The target was a PAS domain-containing protein from Parvibaculum sp., possibly a single domain of it. Its site brought together helices, strands and loops in a largely hydrophobic patch with several charged residues.

Target sequence: MSSFTSDIDGSPLDGSASIELLETPVHEDALFLLNYWNEKRRDRAMPDRSDISPTDFPRLLPNFGIAEVIAGGEDFRFRLYGSELTAMTGLDRTGELFSELKAAPKTLLSDEETRRRWFELARGILAFAQPIFPKAPLRDGRGPKRMMHGIILPLSAGEDGKIGQLVGAGFITRVS

The starting binder, a 77-residue minibinder: MIEAFIEYFGLEDFSKEELKEIRKYLEKYRDVIKEVNEEDDDNDTIFVALFLMYDLLKNGRIELMEKVYEKLEEALR

At the outset, the binder's fourth helix lay against the target's Pro54, Leu61, Phe64, Ile66 and Leu80, while salt bridges reached the target's Arg49, Arg79 and Asp92. Each step mutated the template, meaning the best design so far. Every structure, gain, loss and neutral effect here was computed, and none was measured.

## Step 1: Lys28 to Tyr, Tyr54 to Met

In the starting binder, Lys28 formed a salt bridge with the target's Asp92 and rested on Thr94. The binder's Tyr54 hydrogen-bonded to the target backbone at Pro58 and lay against Leu61 and Pro62.

Replacing both brought a large predicted loss, and the variant could not be placed reliably on the target. Tyrosine lacks lysine's charge, and methionine cannot donate that hydrogen bond, so either mutation could have been responsible.

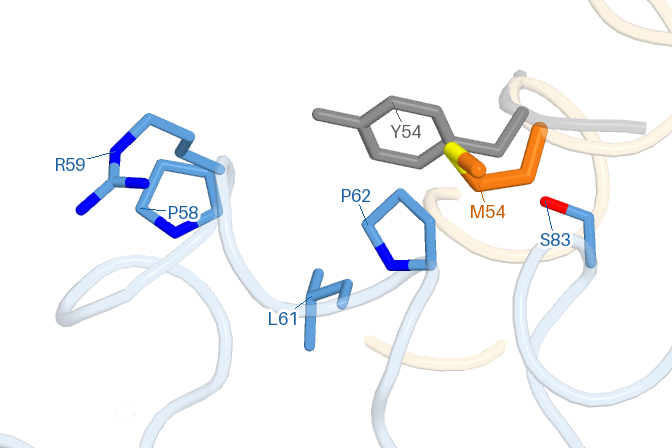
Tyr54 to Met is overlaid on the earlier pose, with the old side chain gray, the new one orange, and target residues including Pro58, Leu61 and Pro62 blue. Dashes in these pictures mark polar contacts in a single prediction; a bond that most other predictions lack is treated as absent in the text.

## Step 2: Asp44 to Asn, Ile46 to Lys

Both positions sat on the binder's fourth helix, where Asp44 paired with the target's Arg49 and Arg79, and Ile46 touched the target's Pro54.

The mutations were predicted to destabilize the complex greatly, and no dependable binding mode emerged. Removing a negative charge and adding a positive one near two arginines was a plausible cause, though the two effects were not separated.

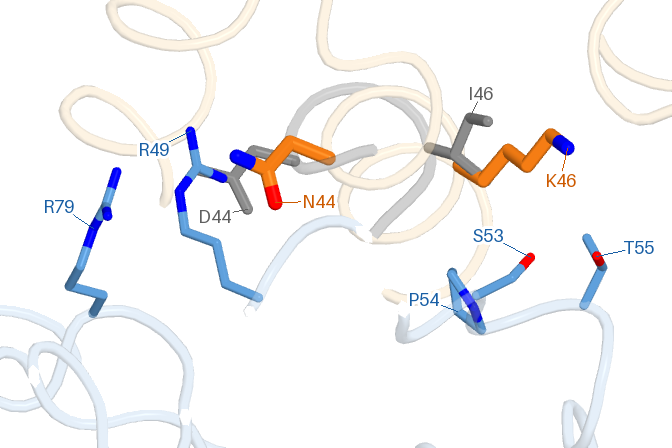
Asp44 to Asn and Ile46 to Lys appear with the target's Arg49, Pro54 and Arg79.

## Step 3: Lys28 to Arg

This time the binder's loop lysine, partner to the target's Asp92 and Thr94, changed alone and kept its charge.

The result was a large predicted loss, with no trustworthy structure to inspect. Positive charge apparently was not enough. Perhaps arginine's broad, flat tip fitted poorly where lysine's small amine had been.

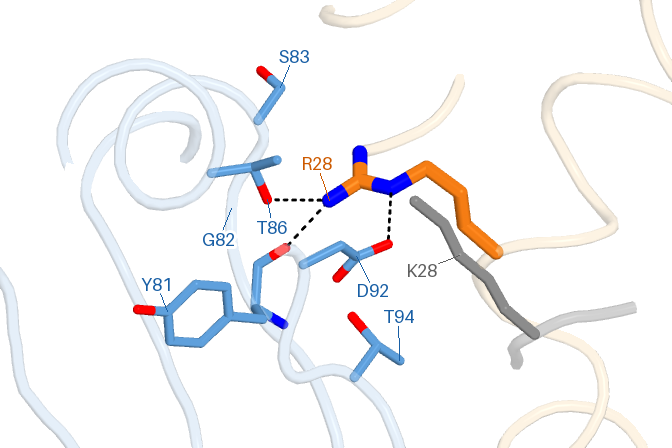
Lys28 to Arg is shown near the target's Asp92 and Thr94.

## Step 4: Phe47 to Tyr, Lys58 to Ala

The binder's Phe47 occupied the heart of the site, touching the target's Arg49, Pro54, Leu61, Phe64, Ile66 and Leu80. Farther along the same helix, Lys58 leaned on the target's Ser83.

Together the mutations gave a predicted gain, and both entered the template. Tyr47 kept the hydrophobic contacts but left Arg49, while Ala58 only grazed Ser83. Elsewhere, the binder's Asp41 picked up a salt bridge to Arg49, and its Asn43 met Pro54. These adjustments may have helped, but neither mutation could be credited alone.

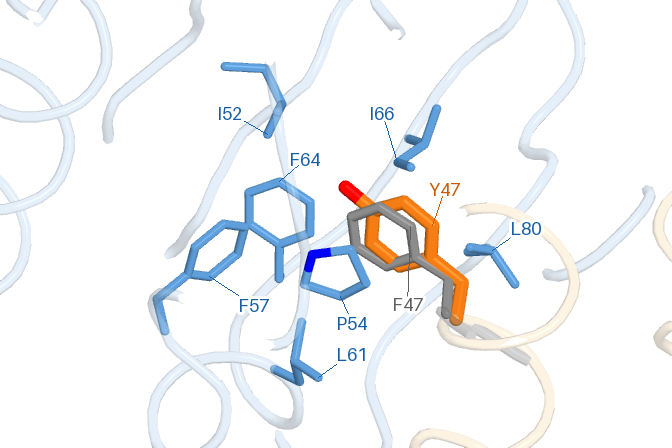
Phe47 to Tyr sits among the target's Pro54, Leu61, Phe64, Ile66 and Leu80.

## Step 5: Asn37 to Phe, Asp44 to Glu

Asn37, on the binder's third helix, had no lasting contact with the target, whereas Asp44 bridged the target's Arg49 and Arg79.

A large predicted loss followed. Phe37 found no steady partner, and Glu44 kept both salt bridges while adding a hydrogen bond to the target's Gln165. However, the binder's Tyr47 and Tyr54 lost touch with the target's Phe64 and Leu61, respectively. The longer acid may have preserved its pairing at the expense of the helix's hydrophobic fit, although Phe37 could also have contributed.

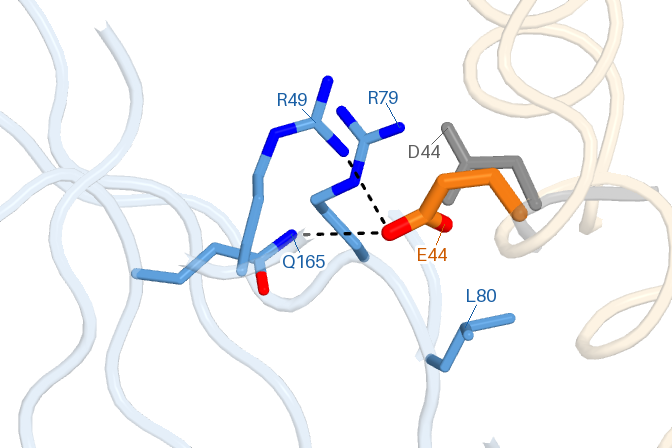
Asp44 to Glu is drawn with the target's Arg49, Arg79, Leu80 and Gln165.

## Step 6: Leu50 to Tyr

One helical turn from position 47, the binder's Leu50 rested against the target's Pro54 and Leu61.

Tyrosine was predicted to stabilize the complex and was carried forward. It retained both contacts and also reached the target's Thr55 and Pro58. Because this mutation came alone, the gain belonged to it, probably because the larger ring covered more of the target's helical surface.

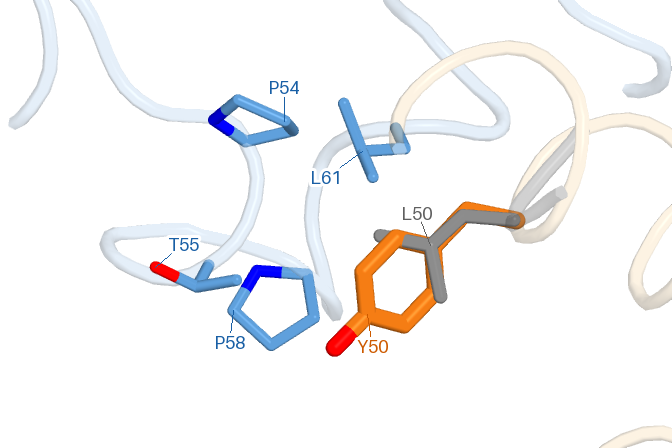
Leu50 to Tyr faces the target's Pro54, Thr55, Pro58 and Leu61.

## Step 7: Asp44 to Leu, Phe51 to Leu

Here leucine replaced two quite different binder residues. Asp44 held the two target arginines, and Phe51 lay across the target's Leu61, Leu80, Tyr81 and Gly82.

The predicted loss was large, leaving the binder's placement uncertain. Leucine cannot form salt bridges and has less reach than phenylalanine, so both charge pairing and packing may have suffered.

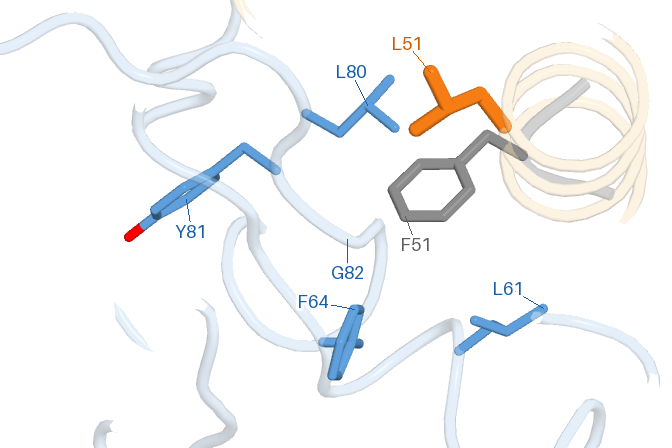
Phe51 to Leu is overlaid on the earlier pose beside the target's Leu61, Leu80, Tyr81 and Gly82.

## Step 8: Lys20 to Glu, Ala75 to Phe

These residues belonged to the binder's second and fifth helices, and neither touched the target consistently.

The prediction was essentially unchanged, so the template stayed as it was. Neither new side chain engaged the target, which probably explained the neutral result. The binder's Val32 and Ile46 gained contacts with the target's Leu80 and Thr55, respectively, without evident benefit.

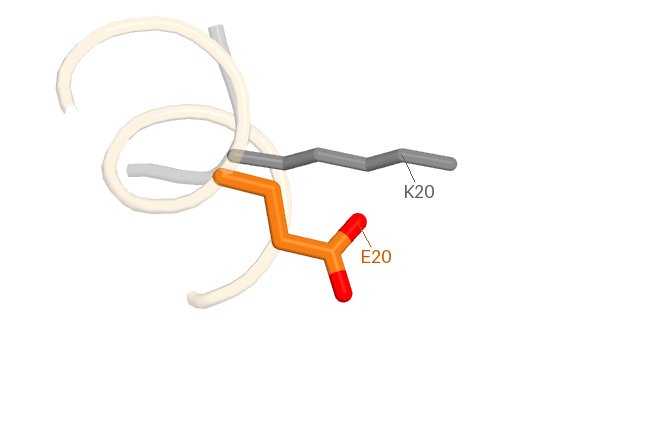
Lys20 to Glu is shown with no target residue near enough to draw.

## Step 9: Phe51 to Leu, Tyr54 to Asp

Two neighboring rings on the binder changed together. Phe51 spanned the target's Leu61 and Leu80 through Gly82, while Tyr54 engaged the target's Pro58, Leu61 and Pro62.

This pair was predicted to destabilize the complex severely, and it yielded no reliable arrangement. The likely cost was lost aromatic surface, perhaps compounded by placing a charge against nonpolar residues.

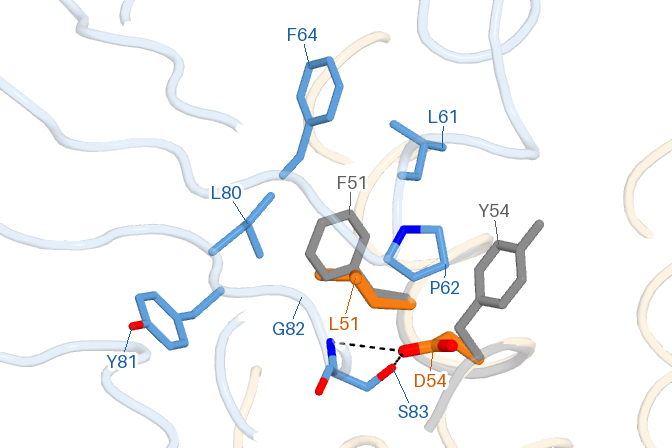
Phe51 to Leu and Tyr54 to Asp appear with target residues including Leu61, Pro62 and Leu80.

## Step 10: Phe51 to Arg, Tyr54 to Gly

The same two binder rings, both touching the target's Leu61, were now exchanged for a long cation and a residue without a side chain.

Again there was a large predicted loss, and the new contacts could not be established. Arginine presumably suited the hydrophobic surface poorly, while glycine offered little packing and tends to weaken helices.

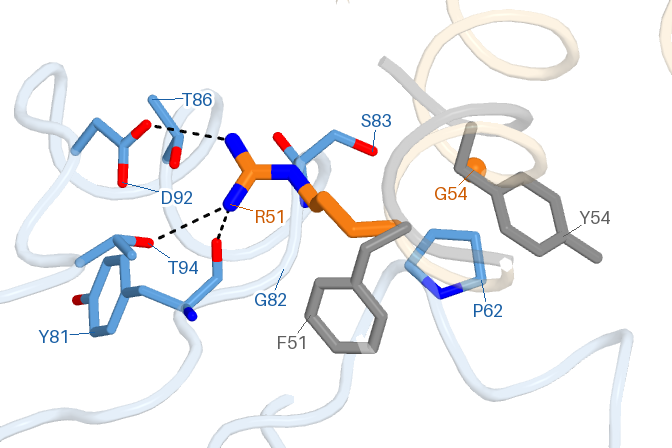
Phe51 to Arg and Tyr54 to Gly are drawn with target residues including Pro62, Tyr81, Ser83 and Asp92.

## Step 11: Tyr47 to Phe, Ala58 to Glu

In the template, Tyr47 nestled among the target's Pro54, Leu61, Phe64, Ile66 and Leu80, and Ala58 brushed the target's Ser83.

The combination produced a predicted loss. Phe47 kept the ring's contacts and added the target's Phe57, while Glu58 only skimmed the target's Ser83 and Ala87. Those contacts did not explain the decline.

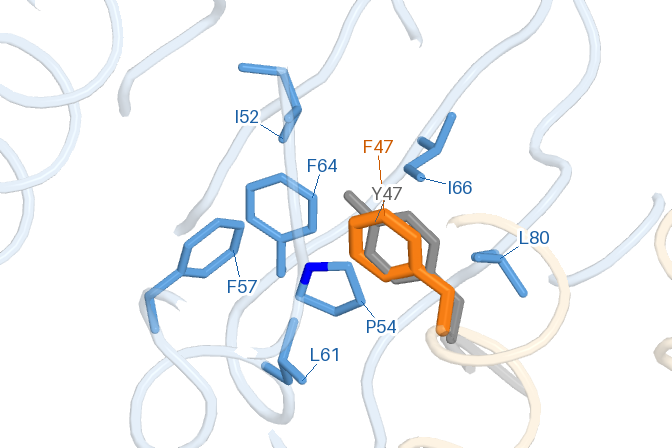
Tyr47 to Phe is shown among the target's Pro54, Phe57, Leu61, Phe64, Ile66 and Leu80.

## Step 12: Asp44 to Trp

Now the binder's Asp44, partner to the target's Arg49 and Arg79, was mutated by itself.

Tryptophan caused a large predicted loss, with no credible placement of the binder. A bulky neutral ring probably both crowded the arginines and left their charge unmatched. The earlier asparagine, glutamate and leucine variants, though each carried a second mutation, were also consistent with a need for a short acid.

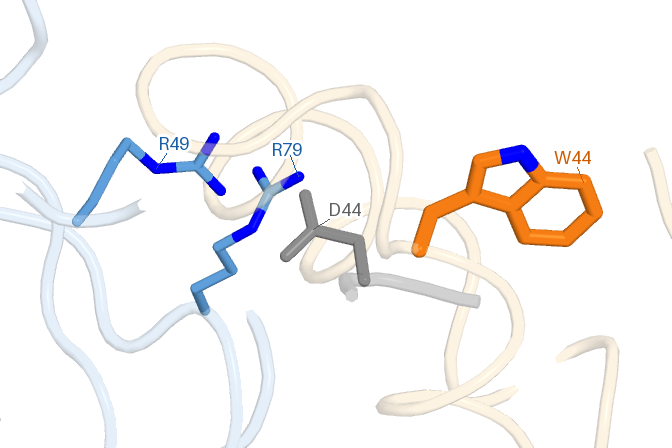
Asp44 to Trp is overlaid on the earlier pose next to the target's Arg49 and Arg79.

## Step 13: Tyr47 to Phe, Tyr54 to Ala

The binder's Tyr47 filled the central hydrophobic patch, while Tyr54 bonded to the target's Pro58 backbone and covered Leu61 and Pro62.

These mutations were predicted to destabilize the complex sharply. Phe47 kept the central contacts and touched the target's Arg49, but Ala54 retained only Pro62. The binder's Asn43 also left the target's Pro54, while its Val32 reached the target's Leu80. Losing Tyr54's ring and hydrogen bond seemed the likelier cause, since every variant lacking it had fared badly.

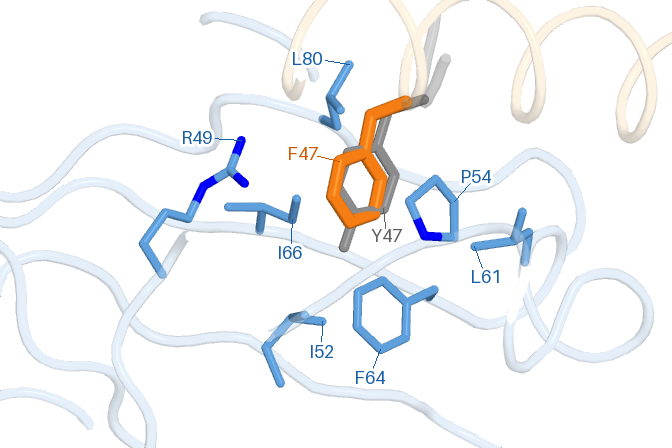
Tyr47 to Phe appears with target residues including Arg49, Pro54, Leu61 and Phe64.

## Step 14: Val36 to Ala, Tyr47 to Phe

Val36, on the binder's third helix, made no persistent target contact. Tyr47 still touched the target's Pro54, Leu61, Phe64, Ile66 and Leu80.

This pairing delivered a predicted gain and became the template. Phe47 touched the same residues and Ala36 stayed clear of the target, so the contacts offered no explanation. Alanine may have favored the helix or eased the binder's internal packing. Tyr47 to Phe had now accompanied both losses and a gain on the same template, suggesting that its companion mutation mattered greatly.

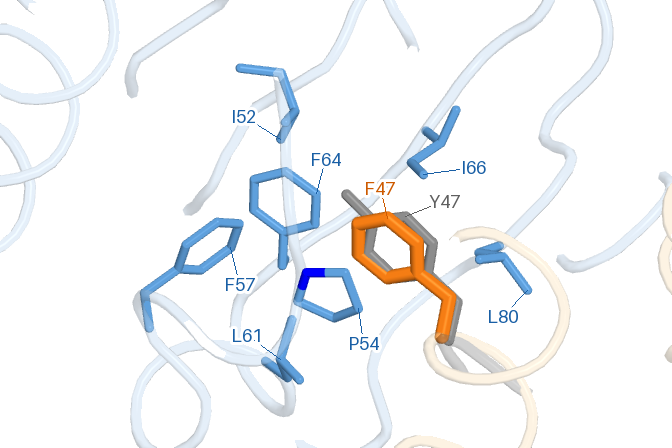
Tyr47 to Phe is drawn against the target's Pro54, Leu61, Phe64, Ile66 and Leu80.

## Step 15: Glu35 to Gln, Phe51 to His

The binder's Glu35 formed a salt bridge with the target's Arg79 but also sat near the target's like-charged Glu68. Phe51 covered the target's Leu61, Leu80, Tyr81 and Gly82.

The outcome was a predicted loss. Gln35 held Arg79 through a hydrogen bond, and His51 touched only Leu80. Any relief from repulsion was apparently outweighed by the missing salt bridge, the reduced packing of a smaller and more polar ring, or both.

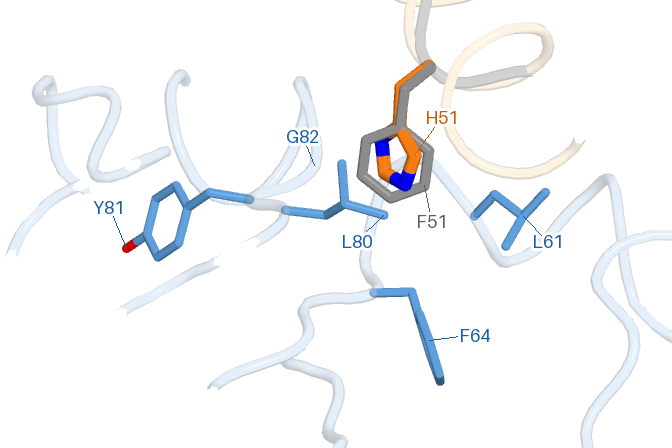
Phe51 to His is shown with the target's Leu61, Phe64, Leu80, Tyr81 and Gly82.

## The design and its target

The best design overall came from step 14. It differed from the start by Val36 to Ala, Leu50 to Tyr and Lys58 to Ala, which together gave a large predicted gain and a confidently modelled interface.

Final sequence: MIEAFIEYFGLEDFSKEELKEIRKYLEKYRDVIKEANEEDDDNDTIFVAYFLMYDLLANGRIELMEKVYEKLEEALR

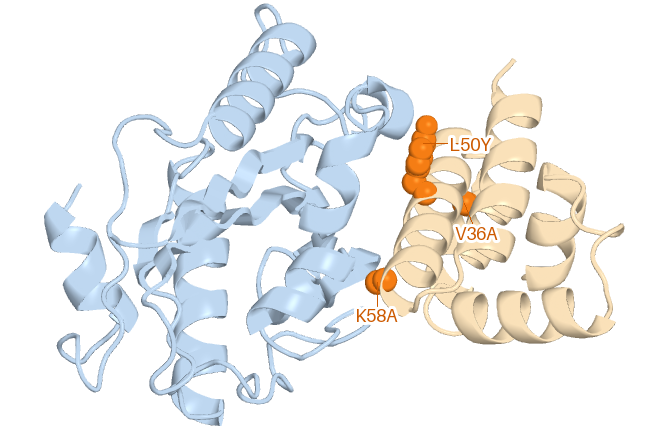
The final complex shows the target in pale blue and the binder in pale orange, with side chains that differ from the start as orange spheres.

So what did this target want? The predictions favored an aromatic face on the binder's fourth helix. That meant phenylalanine or tyrosine at 47 in the central patch, tyrosine at 50 over the target's Pro54 and Pro58, phenylalanine at 51 across the target's Leu61 and Leu80, and tyrosine at 54 bonding to the target's backbone. The evidence for 47, 51 and 54 came only from paired mutations.

Around that face, the predictions favored specific charged partners: the binder's Asp44 for the target's Arg79, its Lys28 for the target's Asp92 and, less certainly, its Glu35 for Arg79 as well. Alanine was accommodated at binder positions 36 and 58. The changes to avoid, by these predictions, were shrinking or charging the rings at 51 and 54, removing the acid at 44, and assuming that another side chain of the same charge would serve at 28 or 44.